Interviewer: The target is a putative auto-transporter adhesin head GIN domain-containing protein from Imperialibacter, possibly just one domain of it: MKTVLRHWSLMTFLAFGIAVQGCSIVDGPCEKGKGDIVRRDVDIEAFTGINMTMAGNVTIERGEALKVEIEGQPNILDLISTDVEDGQWTIYPRSCVSNHKDFSVFITLPELENITLTGSGSITTLDSFDDDVNVLLSGSGKITYAGQGEKANVALTGSGKVTFTGDFANITVAHSGSGSVLLSGATDLLKVNCSGSGGIDAYELAAAKAQVVNSGSGSSKVYVTEELEAVVSGSGSIFYRGDAVVDETDNGSGSIVNDN

The starting design is a 79-residue minibinder: MTEEERKKIAEKAKKKVEELVKENPGINPEMVLLVLRYRGLPIPYEMIDMSEYLKVPRSKEEKEKVKKIAEEIIEEVLK

Modelled complex:
Amino acid sequence: MKTVLRHWSLMTFLAFGIAVQGCSIVDGPCEKGKGDIVRRDVDIEAFTGINMTMAGNVTIERGEALKVEIEGQPNILDLISTDVEDGQWTIYPRSCVSNHKDFSVFITLPELENITLTGSGSITTLDSFDDDVNVLLSGSGKITYAGQGEKANVALTGSGKVTFTGDFANITVAHSGSGSVLLSGATDLLKVNCSGSGGIDAYELAAAKAQVVNSGSGSSKVYVTEELEAVVSGSGSIFYRGDAVVDETDNGSGSIVNDN
Amino acid sequence: MTEEERKKIAEKAKKKVEELVKENPGINPEMVLLVLRYRGLPIPYEMIDMSEYLKVPRSKEEKEKVKKIAEEIIEEVLK
Repeated sequence: MKTVLRHWSLMTFLAFGIAVQGCSIVDGPCEKGKGDIVRRDVDIEAFTGINMTMAGNVTIERGEALKVEIEGQPNILDLISTDVEDGQWTIYPRSCVSNHKDFSVFITLPELENITLTGSGSITTLDSFDDDVNVLLSGSGKITYAGQGEKANVALTGSGKVTFTGDFANITVAHSGSGSVLLSGATDLLKVNCSGSGGIDAYELAAAKAQVVNSGSGSSKVYVTEELEAVVSGSGSIFYRGDAVVDETDNGSGSIVNDN
Repeated sequence: MTEEERKKIAEKAKKKVEELVKENPGINPEMVLLVLRYRGLPIPYEMIDMSEYLKVPRSKEEKEKVKKIAEEIIEEVLK
């Protein structure tokens, strides 16, 4: 009880003040952007995860020393949270904002383990990272990621686009939205669960083995060289290329199609 | 920096990227623009065609080539 109240109170207190009153959806106008766009250095703790929850564009470079810059109108920049919790930087304004010029974030960090986008902006990596990674898009924006490692988890629950390039021993993809997932690179094992109406295109991802379950109305495209287990239980289809041994289960009105 | 000044710099940078790509046919201009934007030039995100950016492998060699080109452009544009 006290711990839960302290946690909620900290978030409430951090958002407390005149800005909270100006952020009320029903009561008043949000903070409007003022002035010319400027770029500022941000003094922030080390993190390996990014949770972008507002409109804006995030660009990430790989480098040994942490560097963070934000760009936008000064009064909007003053509102951006720099709190890091459990190695995650959640990027949001401390009170509501409206009618502002472009907001951008520029990050250099050595390791990147988590990318979450809940807004309509973008997150783009400029470099290939060497870490196991979780990539989640639950908004209408775009994530562009490149890397390599042992495990990657990719989830799309919104209407946006995830473009994932990488060499991972295991790649797991969950798609329950209406957007698109594009995969390229190589993997030993690809697991796909598609339950939405959007599509997954992995024709440029060389998978030794794949397990593909399509229970939605979208399509899944895979390239598999050794073994494919394919299950259709919705109205969408699974398309495959490669010379894999295929175990098909077709329980829906969709199809499993050899697209060689 | 004013909106007018930002536009002027962005247009100058785009012209320079176009010139260098003609002389370097293996270089993806969208990757150069994205690096320029990261390095501090006021390149609007909308100026960058992300579908074209995806066509270039993000290898260590490609990254180094693009970074060297971006450094040259920054020096010239900000003169």

Where do they meet?

Designer: Mostly on the target's strands. The binder's second helix lies against target Thr59, Glu61, Phe106 and Leu126, its third reaches Thr124 and Thr144, and its outer helices touch loops. Every structure and outcome here is computed, and none is measured. Each round is compared with the incumbent, the best design so far.

Interviewer: After p.Arg6Asp, does the binder attach better?

Designer: No, it is predicted to attach less well. Arg6, in the binder's first helix, rests against target Ile37. The variant has no reliable pose, but aspartate's short, negative side chain plausibly suits that nonpolar neighbour poorly. The starting design stays.

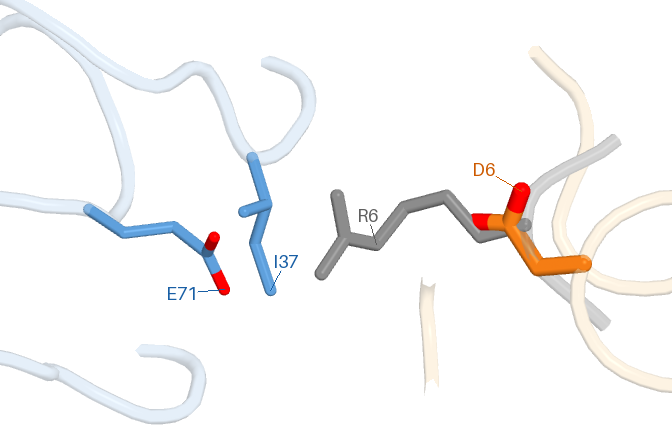
Binder p.Arg6Asp near target Ile37 and Glu71, with the old side chain gray, the new one orange and target residues blue. Each close-up shows one of several predicted models, with close polar atoms joined by dashes; the text follows the consensus of the predictions, so the two can differ.

Interviewer: Would I regret ordering p.Met50Tyr/p.Arg58Ile/p.Lys63Leu?

Designer: Not really; predicted binding is about unchanged. Tyr50 only grazes target Thr124, where methionine packs, while Ile58 firms up a faint contact with Thr165. Leu63 still leans on target Asp127, but the salt bridge passes to binder Lys67. Binder Val56 gains a contact, and Glu3 and Tyr53 lose some. These shifts may cancel, and nothing is kept.

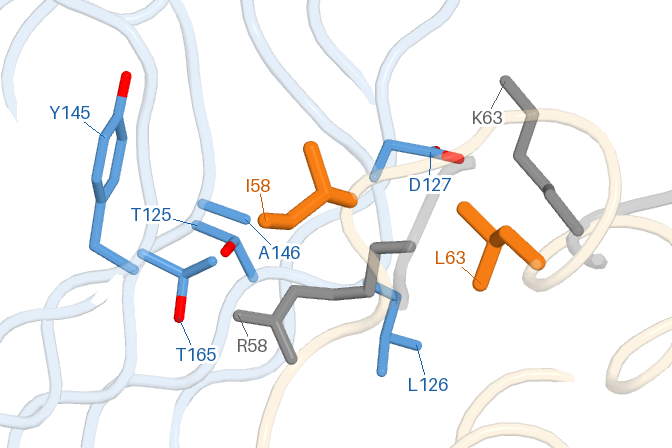
Binder p.Arg58Ile/p.Lys63Leu with target Leu126, Asp127, Ala146 and Thr165.

Interviewer: Does p.Glu3Arg give better affinity than the incumbent has?

Designer: No, poorer predicted affinity. Glu3, in the binder's first helix, packs against target Lys101 and forms a salt bridge with it. Arginine would put positive beside positive, a possible cause, though the variant cannot be placed with confidence.

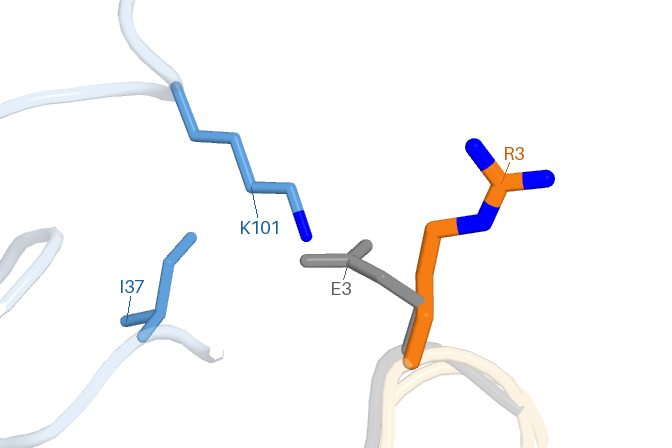
Binder p.Glu3Arg, laid onto the earlier design's pose, near target Ile37 and Lys101.

Interviewer: Does the binder hold on better with p.Tyr38Ile?

Designer: No, about as before in the prediction. Tyr38, in the binder's second helix, lies among target Thr59, Glu61, Phe106, Ile107 and Leu126, hydrogen-bonding to Thr108 and the nearby backbone. Isoleucine loses those bonds, keeping its own backbone bond to target Arg39 and packing on Thr59 and Leu126. New packing by binder Leu34 and Val35 may compensate. Tyrosine stays.

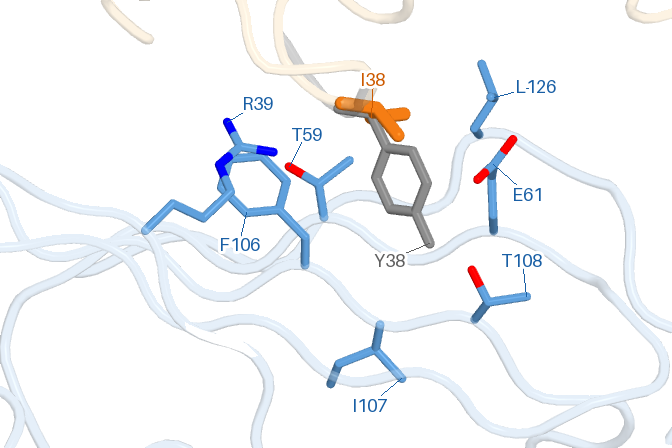
Binder p.Tyr38Ile among target Thr59, Glu61, Phe106, Thr108 and Leu126.

Interviewer: Is p.Glu3Asn/p.Arg37Lys/p.Arg58Phe an order I'd regret?

Designer: Probably; predicted binding gets worse, and the pose is uncertain. Asn3 lacks the charge to pair with target Lys101. Binder Arg37 hydrogen-bonds to target Ser104 and lies on Phe106, which lysine may not reproduce, while binder Arg58 has only glancing contacts to lose. The blame cannot be divided.

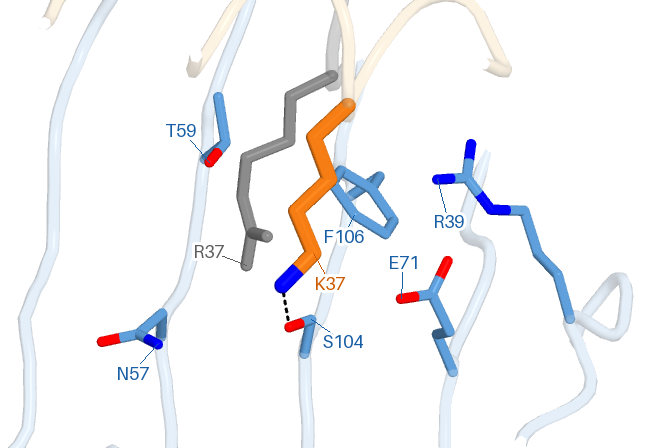
Binder p.Arg37Lys with target Asn57, Thr59, Ser104 and Phe106.

Interviewer: Is affinity any higher with p.Glu3Pro/p.Leu34Phe/p.Leu54Arg?

Designer: No, it is predicted to be lower, with no dependable pose. Proline removes the charge facing target Lys101, phenylalanine adds bulk against Leu126, and arginine brings a charge where binder Leu54 packs on target Thr163. Any of these could be responsible.

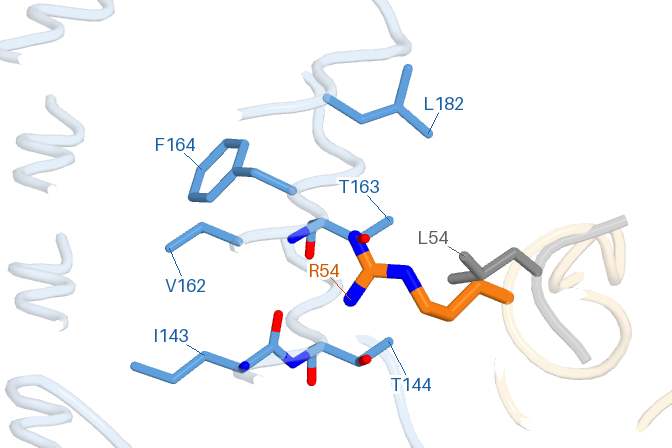
Binder p.Leu54Arg, laid onto the earlier design's pose, near target Thr144, Thr163 and Phe164.

Interviewer: Does p.Leu34Met make the binder attach better?

Designer: Yes, it is predicted to attach better, and this becomes the incumbent. Both side chains pack against target Leu126 from the second helix, and binder Tyr53 actually loses its contact with Thr144, so the contacts don't explain the gain. Flexible, unbranched methionine may simply fit this surface more comfortably.

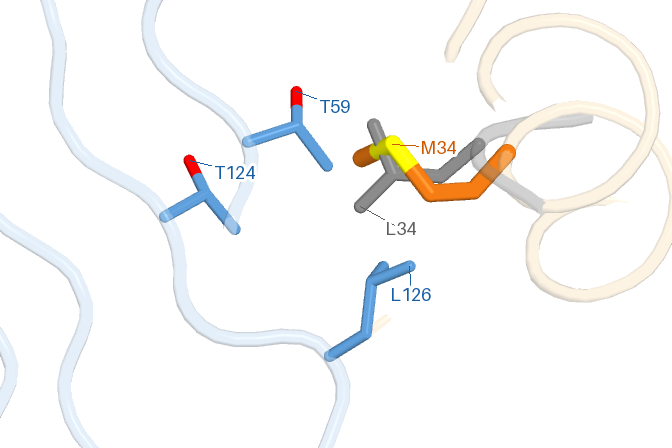
Binder p.Leu34Met beside target Thr59, Thr124 and Leu126.

Interviewer: Binding-wise, would I regret p.Glu3Lys/p.Tyr45Gln/p.Glu46Ser?

Designer: Probably; binding is predicted to worsen, and no clear pose emerges. Lys3 would face the like charge of target Lys101, and Gln45 gives up the ring that a binder loop lays on target Asn57 and Ser122. Ser46 removes a negative charge near target Asp102, but any benefit is hidden in the combination.

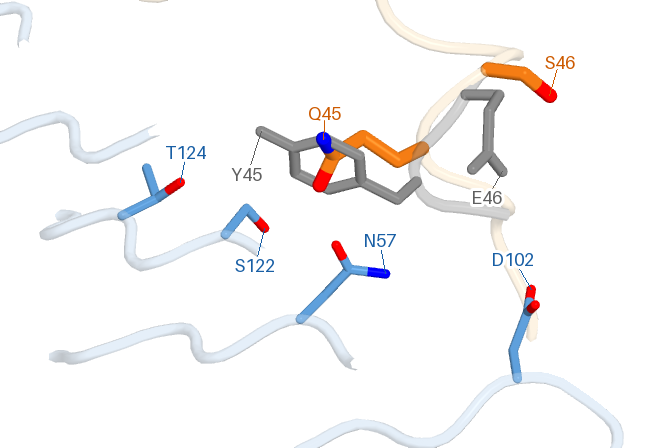
Binder p.Tyr45Gln/p.Glu46Ser, laid onto the earlier design's pose, near target Asn57, Asp102 and Ser122.

Interviewer: Does p.Arg58Ala beat the incumbent's affinity?

Designer: No, its computed affinity is poorer. In the incumbent, binder Arg58 sits in a loop and just brushes target Leu126 and Ala146. Alanine makes no lasting contact, but so small a loss hardly explains the result.

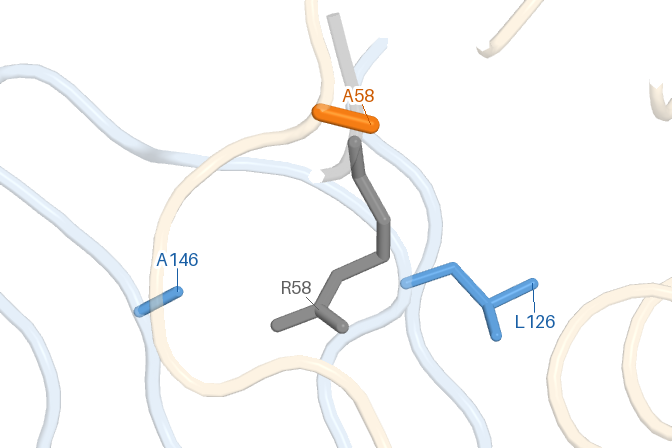
Binder p.Arg58Ala near target Leu126 and Ala146.

Interviewer: And with p.Arg58Tyr, does it attach better?

Designer: No, the prediction is about as before, so arginine stays. Tyrosine also finds no consistent contact, and binder Lys63 loses a salt bridge to target Glu61. Since tyrosine is tolerated and alanine is not, size may matter more than charge here.

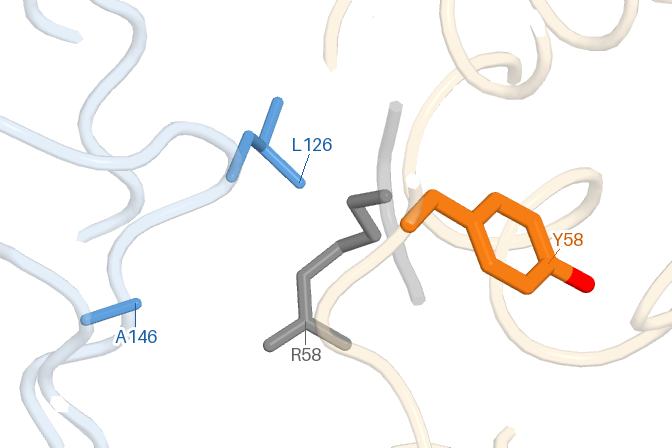
Binder p.Arg58Tyr near target Leu126 and Ala146.

Interviewer: Would ordering p.Arg37Leu leave me with regrets?

Designer: Probably; predicted binding gets far worse. Arg37, in the binder's second helix, bonds through its backbone to target Arg39, hydrogen-bonds to Ser104 and packs on Phe106. Leucine's shorter side chain cannot hydrogen-bond, which may be why no convincing pose remains.

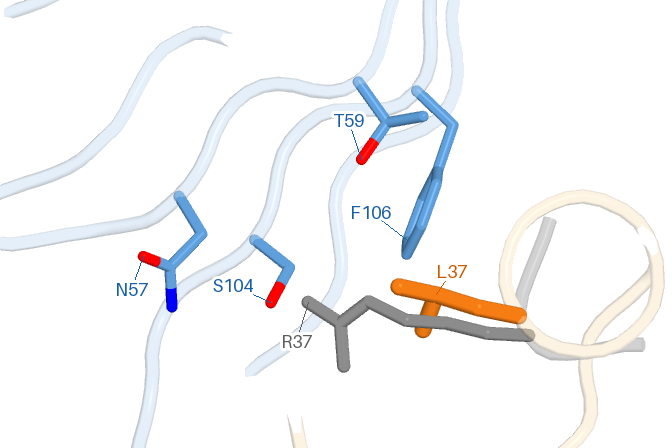
Binder p.Arg37Leu with target Asn57, Thr59, Ser104 and Phe106.

Interviewer: Does p.Arg39Met improve on the incumbent's affinity?

Designer: No, predicted affinity is poorer. The binder's own Arg39, also in the second helix, forms a salt bridge with target Glu61. Methionine is long but neutral, so the lost charge pair is the likely cause, although the variant's placement is unsure.

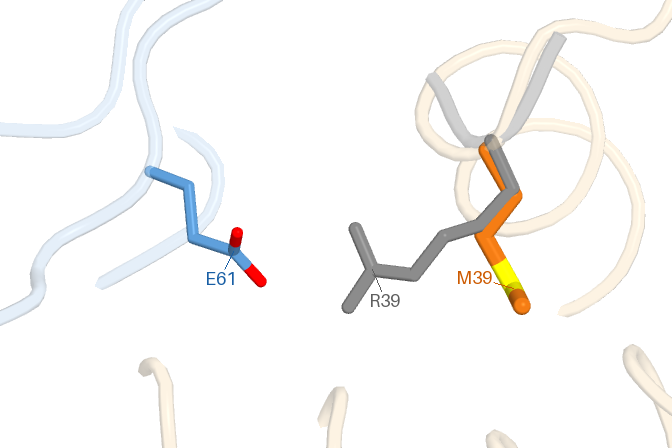
Binder p.Arg39Met, laid onto the earlier design's pose, beside target Glu61.

Interviewer: After p.Arg37Met, does the binder attach better?

Designer: No, it is predicted to attach far less well, again without a trustworthy pose. Methionine restores some of the reach leucine lacks, yet fares similarly. I infer that target Ser104 and Phe106 favor arginine's flat, charged tip, which can both donate hydrogen bonds and lie against a ring.

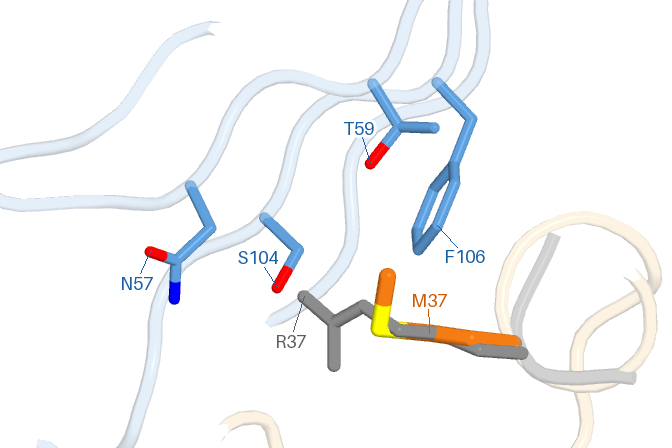
Binder p.Arg37Met, laid onto the earlier design's pose, near target Ser104 and Phe106.

Interviewer: Is p.Thr2Asn/p.Leu41His/p.Lys67Arg something I'd regret ordering?

Designer: Probably; predicted binding gets far worse, and the pose becomes unreliable. Binder Thr2 and Leu41, both in loops, only skim target Asp36 and Arg39, respectively. Lys67, in the fourth helix, pairs with target Glu61, and arginine keeps that charge. These contacts don't account for so large a drop.

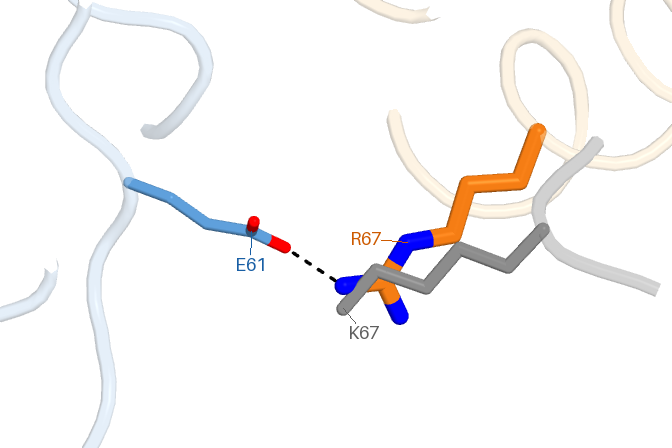
Binder p.Lys67Arg beside target Glu61.

Interviewer: Does p.Glu3Tyr give better affinity?

Designer: No, far poorer predicted affinity, with no secure pose. Tyrosine cannot form glutamate's salt bridge with target Lys101. Every replacement so far removes that negative charge and does worse, though only arginine and tyrosine appear alone. Since tyrosine is neutral, repulsion cannot be the whole explanation.

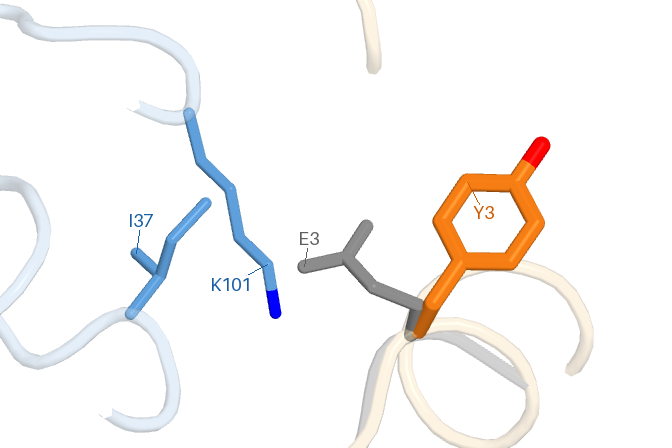
Binder p.Glu3Tyr, laid onto the earlier design's pose, near target Ile37 and Lys101.

Interviewer: With p.Tyr38His, does the binder attach better?

Designer: Yes, it is predicted to attach far better, and it becomes the incumbent. Histidine retains tyrosine's packing and its hydrogen bonds to target Arg39, Thr108 and the Ile107 backbone. It gives up the bond to the Thr108 backbone, but adds one to Thr59 and packs on Ile60. A compact ring with polar nitrogens seems to suit these threonines better than either tyrosine or isoleucine.

Interviewer: Does anything else shift?

Designer: Binder Arg6 gains a salt bridge to target Glu71, and binder Lys67 gains one to Asp127, while Lys63 loses its bridges to Glu61 and Asp127. Binder Glu3 stops packing on target Lys101 and comes near the like charge of Asp36, so its earlier role may depend on the pose.

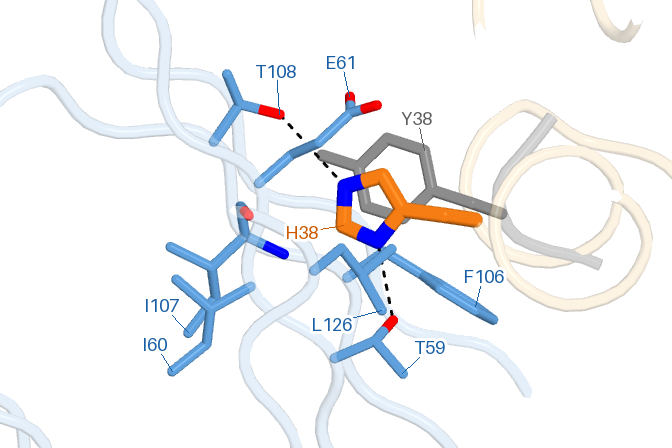
Binder p.Tyr38His among target Thr59, Ile60, Glu61, Phe106, Ile107, Thr108 and Leu126.

Interviewer: Would I regret ordering p.Leu54Ala/p.Arg58Ile/p.Glu62Ser?

Designer: No, predicted binding improves, and all three are kept. Ala54 gives up leucine's packing on target Thr144 and Thr163, while binder Tyr53 gains packing on Thr144 and Leu126. Ile58 settles against target Leu126 and Asp127, where the incumbent's arginine has no stable contact. Neither residue at binder position 62 engages the target. Binder Lys63 regains its bridge to Glu61 as Lys67 loses Asp127. Better packing around Leu126 may be the reason, but no mutation can take sole credit, and Ile58 also appears in an earlier combination that only ties.

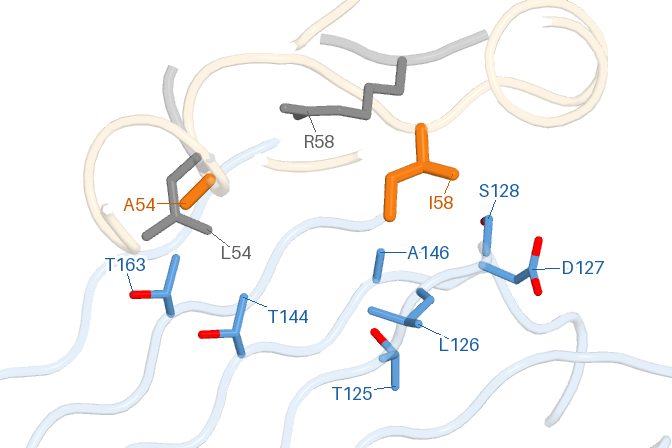
Binder p.Leu54Ala/p.Arg58Ile with target Leu126, Asp127, Thr144 and Thr163.

Interviewer: Which design is best overall?

Designer: The one carrying p.Leu34Met/p.Tyr38His/p.Leu54Ala/p.Arg58Ile/p.Glu62Ser, which has a confidently modelled interface and far better predicted binding than the start: MTEEERKKIAEKAKKKVEELVKENPGINPEMVLMVLRHRGLPIPYEMIDMSEYAKVPISKESKEKVKKIAEEIIEEVLK

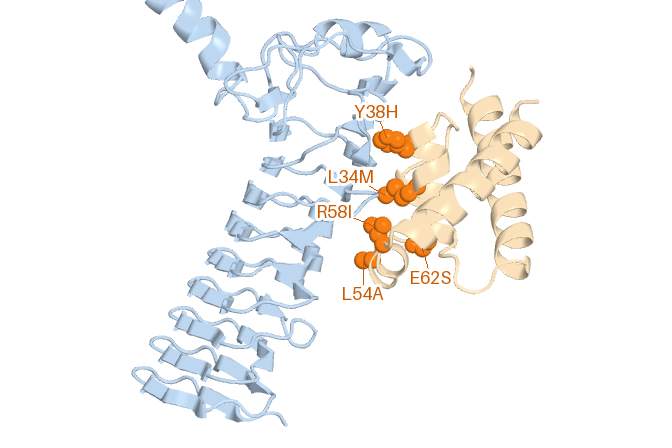
The whole final complex, with the target pale blue, the binder pale orange and side chains that differ from the start as orange spheres.

Interviewer: So what does this target want from a binder?

Designer: The predictions favor an interface centred on the binder's second helix. It needs arginine at 37 for target Ser104 and Phe106, histidine at 38 to hydrogen-bond with Thr59 and Thr108, and a positive side chain at 39 for Glu61. Methionine at 34 ends up covering target Thr59, Thr124 and Leu126.

Around that core, the best model has binder Tyr53 and Ile58 packing on target Leu126, Met50 on Thr124, and Tyr45 on Asn57. Binder Arg6 and Lys63 supply positive charge for target Glu71, Glu61 and Asp127. Apart from Arg6, these supporting residues lack a clear test of their individual value.

On the binder, the predictions argue against nonpolar replacements for Arg37 or Arg39, aspartate at 6 and alanine at 58. They also favor leaving Glu3 alone, although its pairing with target Lys101 is absent from the final interface.